# Reshaping a nanobody against a bacterial DUF2185 protein

The target is a DUF2185 domain-containing protein from a Xanthomonadales bacterium, and the sequence used may be just one domain of it.

Target sequence: MSSKPFRLQPEQLRPIVVGYGGGIATDRIMKDGARIGYCYREHPDSAVDSGWRFFAGDESQAYVDDPTHLAYYDLNTIANYDPDIVTVIESGVGEAFERDASGQWVAIKD

The binder is a nanobody, and residues are numbered sequentially along each chain.

Starting nanobody: QVQLVESGGGLVQAGGSLRLSCAASGSILRFPIMGWYRQAPGKQREVVATSTRGGRTKYADSVKGRFTISRDNDKNTVDLQMNNLKPEDTADYYCRATLRVGRNNEFDYWGQGTQVTVSS

Here is the predicted structure of the unmutated complex.
Amino acid sequence: MSSKPFRLQPEQLRPIVVGYGGGIATDRIMKDGARIGYCYREHPDSAVDSGWRFFAGDESQAYVDDPTHLAYYDLNTIANYDPDIVTVIESGVGEAFERDASGQWVAIKD
Amino acid sequence: QVQLVESGGGLVQAGGSLRLSCAASGSILRFPIMGWYRQAPGKQREVVATSTRGGRTKYADSVKGRFTISRDNDKNTVDLQMNNLKPEDTADYYCRATLRVGRNNEFDYWGQGTQVTVSS
Repeated sequence: MSSKPFRLQPEQLRPIVVGYGGGIATDRIMKDGARIGYCYREHPDSAVDSGWRFFAGDESQAYVDDPTHLAYYDLNTIANYDPDIVTVIESGVGEAFERDASGQWVAIKD
Repeated sequence: QVQLVESGGGLVQAGGSLRLSCAASGSILRFPIMGWYRQAPGKQREVVATSTRGGRTKYADSVKGRFTISRDNDKNTVDLQMNNLKPEDTADYYCRATLRVGRNNEFDYWGQGTQVTVSS
């Protein structure tokens, strides 16, 4: 275990975005401690999926091709690692965001 | 591992129709852009049609009005309906998918290709 697997214990999670369902995040965020750098919302996979997908923004192709580096998490769990997602979480399906040089979320068109 | 698999190619008479299909597997991610490219003997690979997961489509001028791209996000598939085929449409047809994970992090995935031959 070379990353920070114990940075947040379940007891340390605070309610930030409770009731918003789950999303996908990479281990760059959830295990390595990187800030979220890119995210988008697509049609949900299930009733418990919000459709949100989160990336650090520096993942290589080989990294994301390995399915063990991505998983579903409750959005509240993801928000405990990067609370700034509260500013975009209400956005609709089809929206995408990245951080600008100052770290602010900027909507992008694909 | 991400895999794109094309099907539906073959031999057809001029004026005929074919439907190509491409299925993506090996990822829990859906792709923002999927599309079809083709390469005729002795020519460079060229874009035929693209579709975003939101339904925005683009077509090469040479196929507008004859080809229709459609996409099923739930099945992670993209199809190309080719009508009024011409000998000039003879080519290997390739499925492409793109994934963006950041400002400068875009990745391409390609299928193995399916041959379309249009006889006169």

The site spans strands bearing the target's I24, Y38, Y40, F55, L70 and E98, an acidic loop around E42, and a stretch from G57 into a helix carrying Q61, V64 and D65. All structures and effects here are computed by a predictive model, not measured. Each candidate is built on and compared with the baseline, the best design so far.

1. As a result of F107->H in CDR3, predicted affinity is neither gained nor lost. Phenylalanine lies against the target's S60, Q61 and V64. Histidine gives up V64 but hydrogen bonds to the backbone of E59 and Q61, apparently an even trade, and the baseline stands.

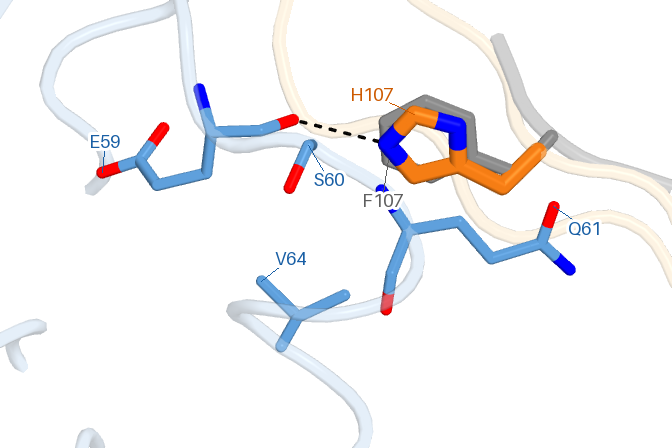
F107->H near the target's E59, S60, Q61 and V64, with the old side chain gray, the new one orange and target residues blue. The close-ups each come from a single predicted structure, whose polar contacts are dashed; the text counts only contacts that most of the models share.

2. Against the baseline, the L29->F variant ties on predicted affinity. This CDR1 leucine rests on the target's F55 and L70, and the larger ring also reaches the target's I24 and R53. The extra contact brings no clear benefit, and the change is not kept.

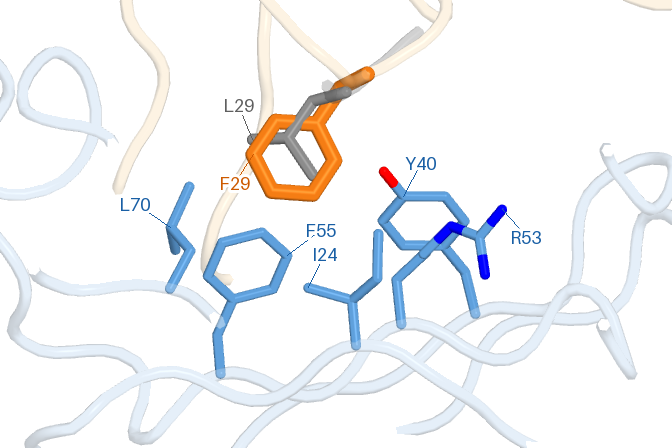
L29->F among the target's I24, Y40, R53, F55 and L70.

3. What I28->A/G102->L/Y109->K does to modelled binding is reduce it sharply. In the baseline, the binder's I28 touches the target's I24, G102 grazes Y38, G57 and E98, and Y109 sits on Q61 and D65. The candidate cannot be placed reliably, so there are no new contacts to read, and no single change can be blamed.

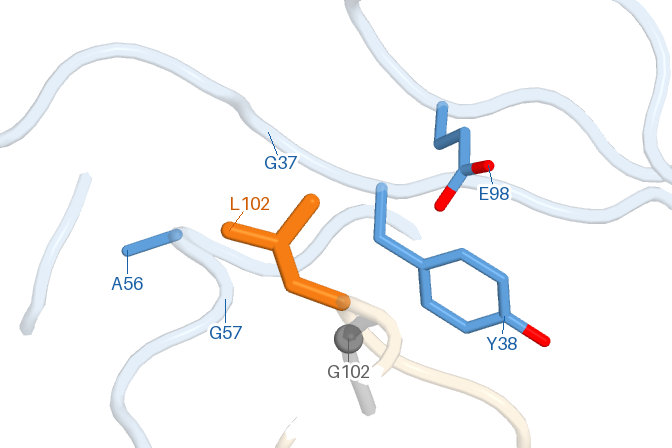
G102->L near the target's Y38, G57 and E98.

4. With G26->D/I28->V/R100->L, predicted affinity is lost. In CDR3, leucine keeps arginine's contact with the target's Y38 but cannot form its salt bridge to E98. In CDR1, valine only brushes the target's I24, and aspartate finds no lasting partner where glycine skimmed D65. The missing bridge is a plausible cause, though not an isolated one.

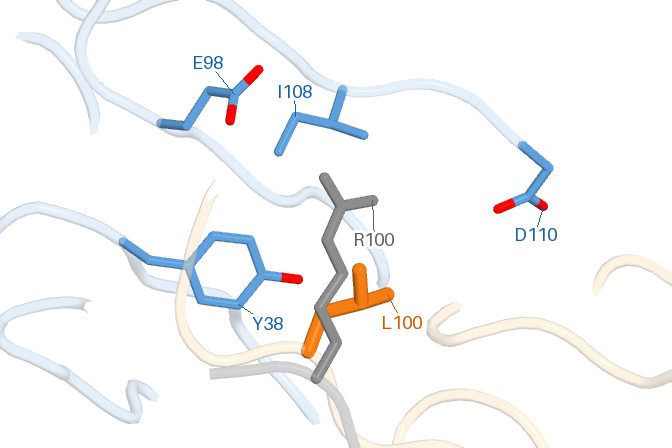
R100->L near the target's Y38, E98 and I108.

5. The R30->Y/L99->E/R100->K variant loses to the baseline on computed affinity. Lysine preserves the contacts with the target's Y38 and E98, while glutamate drops leucine's faint touch on V64. Tyrosine leaves arginine's partners, the target's E42, H43 and D45, for Y40 and A96. The pose shifts and the binder's L29 comes off F55 and L70, so the cause is hard to assign.

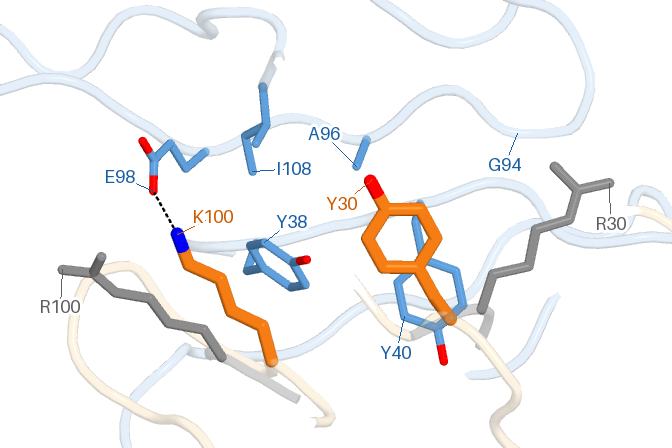
R30->Y and R100->K near the target's Y38, Y40, A96 and E98, with the old binder overlaid on the new pose.

6. Y109->N, in CDR3, greatly reduces predicted binding. Tyrosine packs against the target's Q61 and D65 and hydrogen bonds to D65, whereas with asparagine the model finds no trustworthy arrangement. The short amide probably cannot replace the ring's reach and surface, which may also help explain candidate 3.

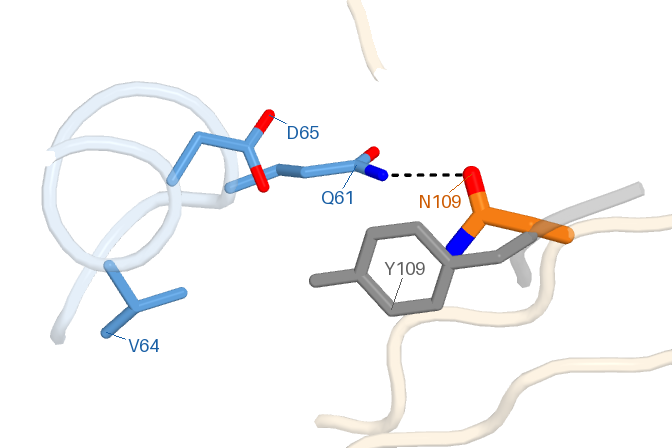
Y109->N beside the target's Q61, V64 and D65.

7. As a result of R30->Q in CDR1, predicted affinity is gained. Arginine forms a salt bridge with the target's D45 but also sits near the target's positively charged R53. Glutamine only grazes V64, D65 and L70, in a shifted pose where the binder's Q1 and V2 meet the target's helix and L29 leaves F55 and L70. Relief of charge repulsion may contribute, though the movement clouds the explanation. This becomes the baseline.

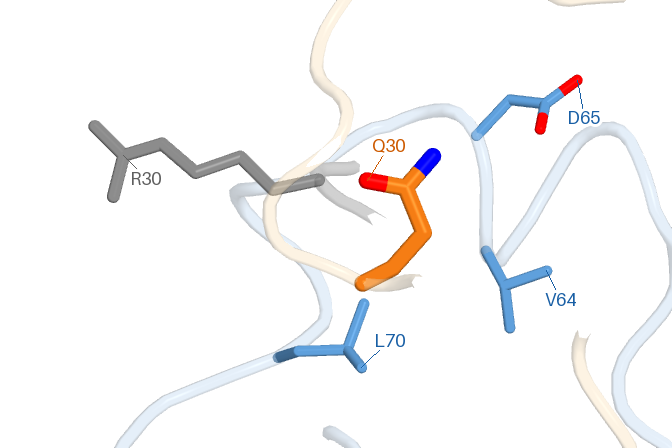
R30->Q near the target's V64, D65 and L70, with the old binder overlaid on the new pose.

8. Against that baseline, L29->F/P32->D/G54->R wins on predicted affinity. The pose moves again. Where leucine had no stable contact, phenylalanine nestles among the target's I24, Y40, R53, F55 and L70. In CDR2, arginine replaces glycine's backbone bond to the target's D45 with a salt bridge to E95 and packing on G94 and D110. Aspartate loses proline's light touch on the target's Y40 and E42, while the binder's Q30 now bonds to both through backbone. All three changes carry forward and share the credit.

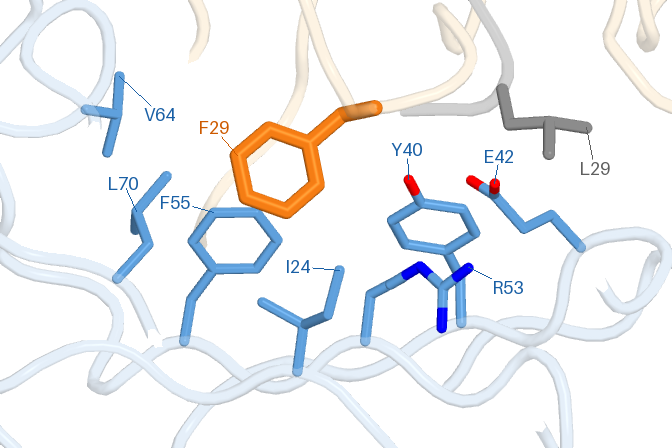
L29->F among the target's I24, Y40, R53, F55 and L70, with the old binder overlaid on the new pose.

9. What F29->Y/R53->N/F107->S does to expected binding is reduce it. Tyrosine loses the target's I24 and Y40 while picking up V64, asparagine gives up the CDR2 arginine's contact with Y40, and serine holds only Q61 where phenylalanine also covered S60 and V64. Any of these packing losses could matter.

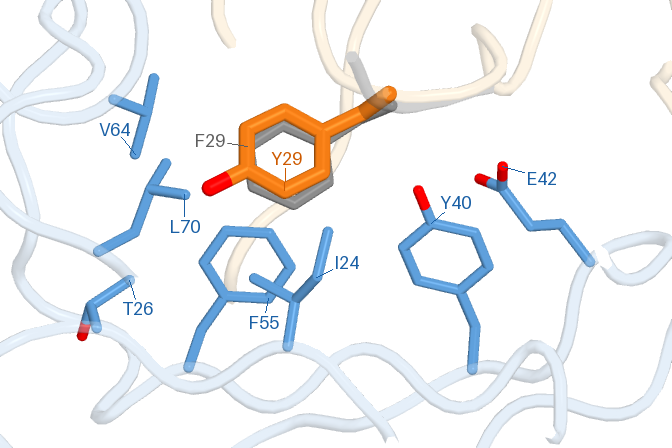
F29->Y near the target's I24, Y40, F55, V64 and L70.

10. With the reversion Q30->R, predicted affinity is lost. Arginine forms salt bridges with the target's E42 and D45, but it gives up the backbone bond to Y40 and again approaches the target's R53. The binder's F29 also slips off Y40. Together with candidate 7, this suggests that a positive charge suits this spot poorly despite the acids nearby.

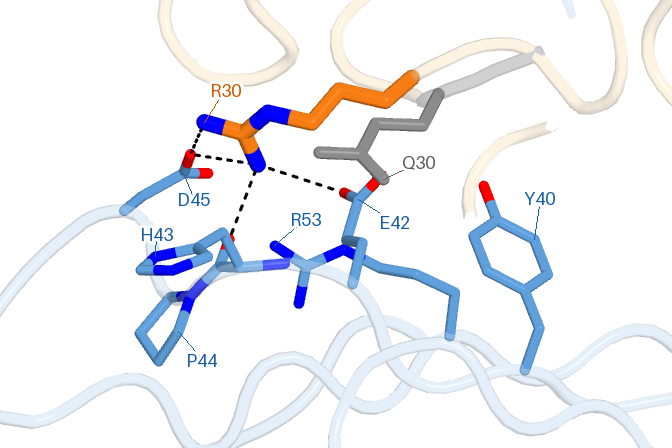
Q30->R near the target's Y40, E42, D45 and R53.

11. The binder's R53->I variant ties with the baseline on modelled affinity. Isoleucine leans on the target's Y40 just as arginine does, so packing seems to matter more than charge here. The binder's R54 switches its salt bridge from E95 to D110, and the baseline is unchanged.

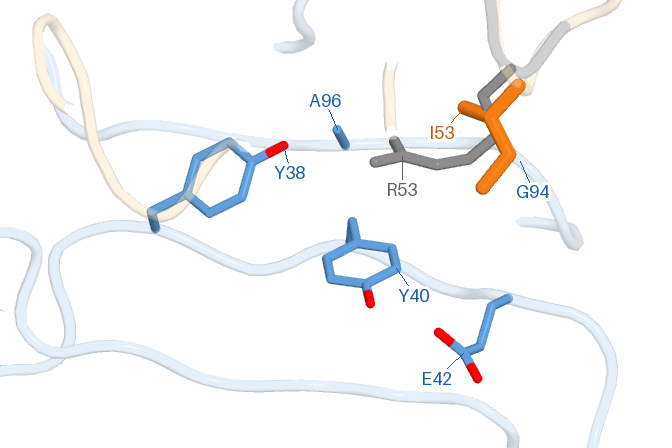
The binder's R53->I near the target's Y38, Y40 and E42.

12. R100->D cuts predicted binding steeply. Aspartate still touches the target's Y38 and gains a backbone hydrogen bond there, but the salt bridge to E98 is gone, and the binder's R103 stops packing on E98 too. Placing an acid near that glutamate probably adds repulsion to the loss of attraction.

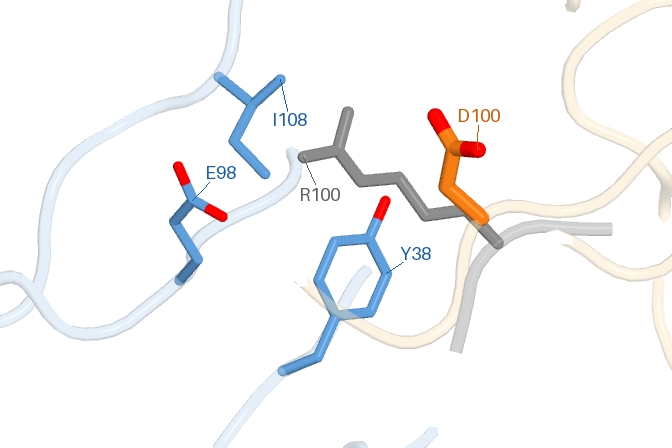
R100->D near the target's Y38, E98 and I108.

13. As a result of F107->H on the current baseline, predicted affinity is gained. As in candidate 1, histidine trades the target's V64 for hydrogen bonds to the backbone of E59 and Q61. The binder's R103 also loses its salt bridge to E98 and settles against D100. The local contacts don't explain why the earlier tie is now a gain, but a change's value can depend on the rest of the design. This is the new baseline.

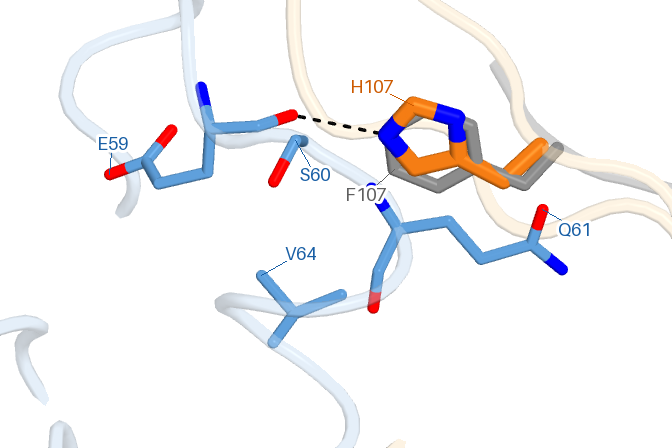
F107->H beside the target's E59, S60, Q61 and V64.

14. Against the baseline, F29->Y loses on predicted affinity. Tyrosine keeps the target's Y40, F55 and L70 but no longer meets its I24 or R53. The only chemical difference is a hydroxyl, which likely fits this largely hydrophobic patch poorly and may have hurt candidate 9 too.

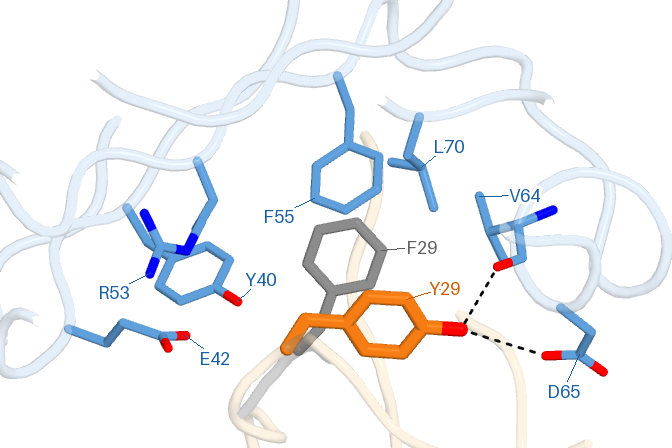
F29->Y among the target's Y40, R53, F55 and L70.

15. What H107->T does to computed binding is reduce it. Threonine touches only the target's Q61, losing S60 and the hydrogen bonds to the backbone of E59 and Q61. Like serine in candidate 9, it is polar but seems too short to span this stretch.

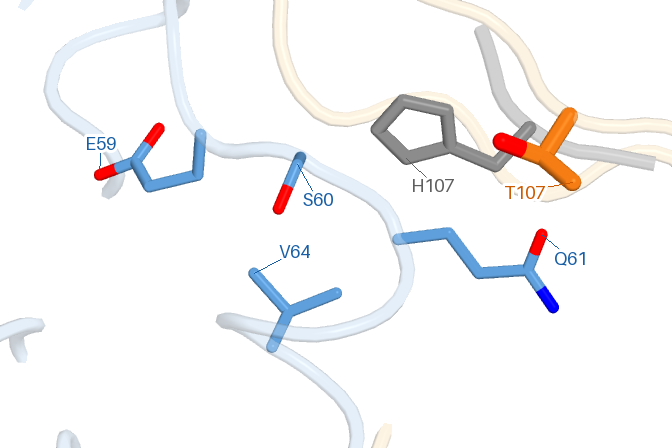
H107->T near the target's E59, S60 and Q61.

16. With V101->F in CDR3, predicted affinity is lost. Valine sits on the target's F55 and makes a backbone-to-backbone hydrogen bond with G57. Phenylalanine keeps F55 and reaches V64, but that bond disappears, as does the one from the binder's H107 to E59. The extra bulk probably nudges the loop out of place.

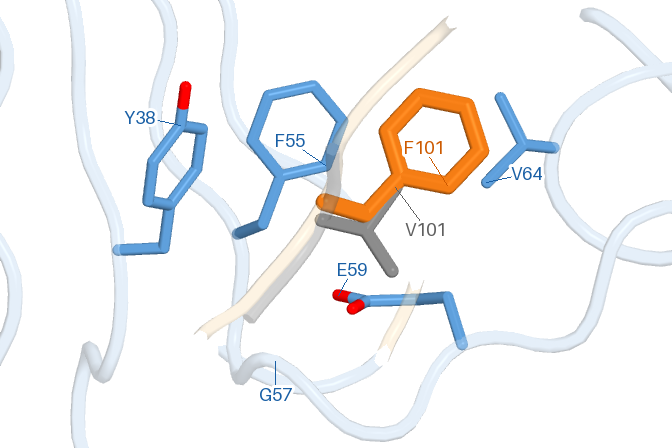
V101->F near the target's F55, G57 and V64.

17. The I28->F variant ties with the baseline on predicted affinity. This CDR1 position keeps the target's L70 and exchanges I24 for P67, apparently one hydrophobic contact for another. The change is not kept.

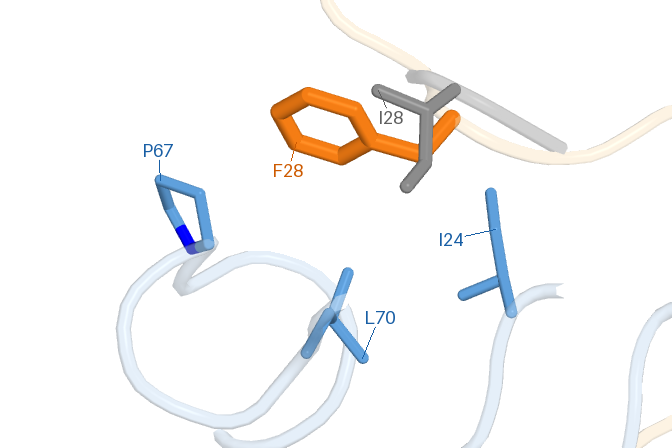
I28->F near the target's I24, P67 and L70.

The best design overall is candidate 13, which carries L29->F/R30->Q/P32->D/G54->R/F107->H. Its interface is modelled with confidence, and it is predicted to bind far better than the starting nanobody.

Final nanobody: QVQLVESGGGLVQAGGSLRLSCAASGSIFQFDIMGWYRQAPGKQREVVATSTRRGRTKYADSVKGRFTISRDNDKNTVDLQMNNLKPEDTADYYCRATLRVGRNNEHDYWGQGTQVTVSS

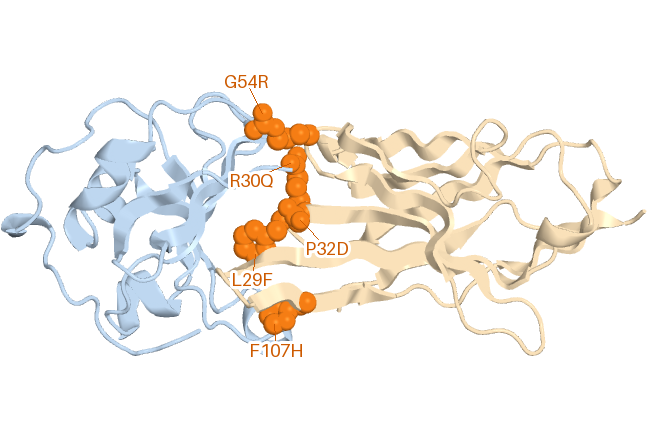
The final complex, with the target pale blue, the binder pale orange and side chains that differ from the start as orange spheres.

So what does this target want? In CDR3, the predictions favor tyrosine at 109 against the target's Q61 and D65, and a positive side chain at 100 lying on Y38 and pairing with E98. They also favor a compact valine at 101 over the target's F55, and histidine at 107 to bond with the backbone of E59 and Q61.

In CDR1, they favor phenylalanine at 29 in the patch around the target's I24, F55 and L70, with neutral glutamine at 30. Binder positions 28 and 53 each tolerate a different hydrophobic side chain. Arginine at 54 plausibly suits the target's E95 and D110, but neither it nor the binder's D32 is tested alone.

The changes the predictions weigh against most heavily are asparagine at binder position 109 and an acid at 100. They also argue for avoiding tyrosine at 29, arginine at 30, a bulky ring at 101 and a short side chain at 107.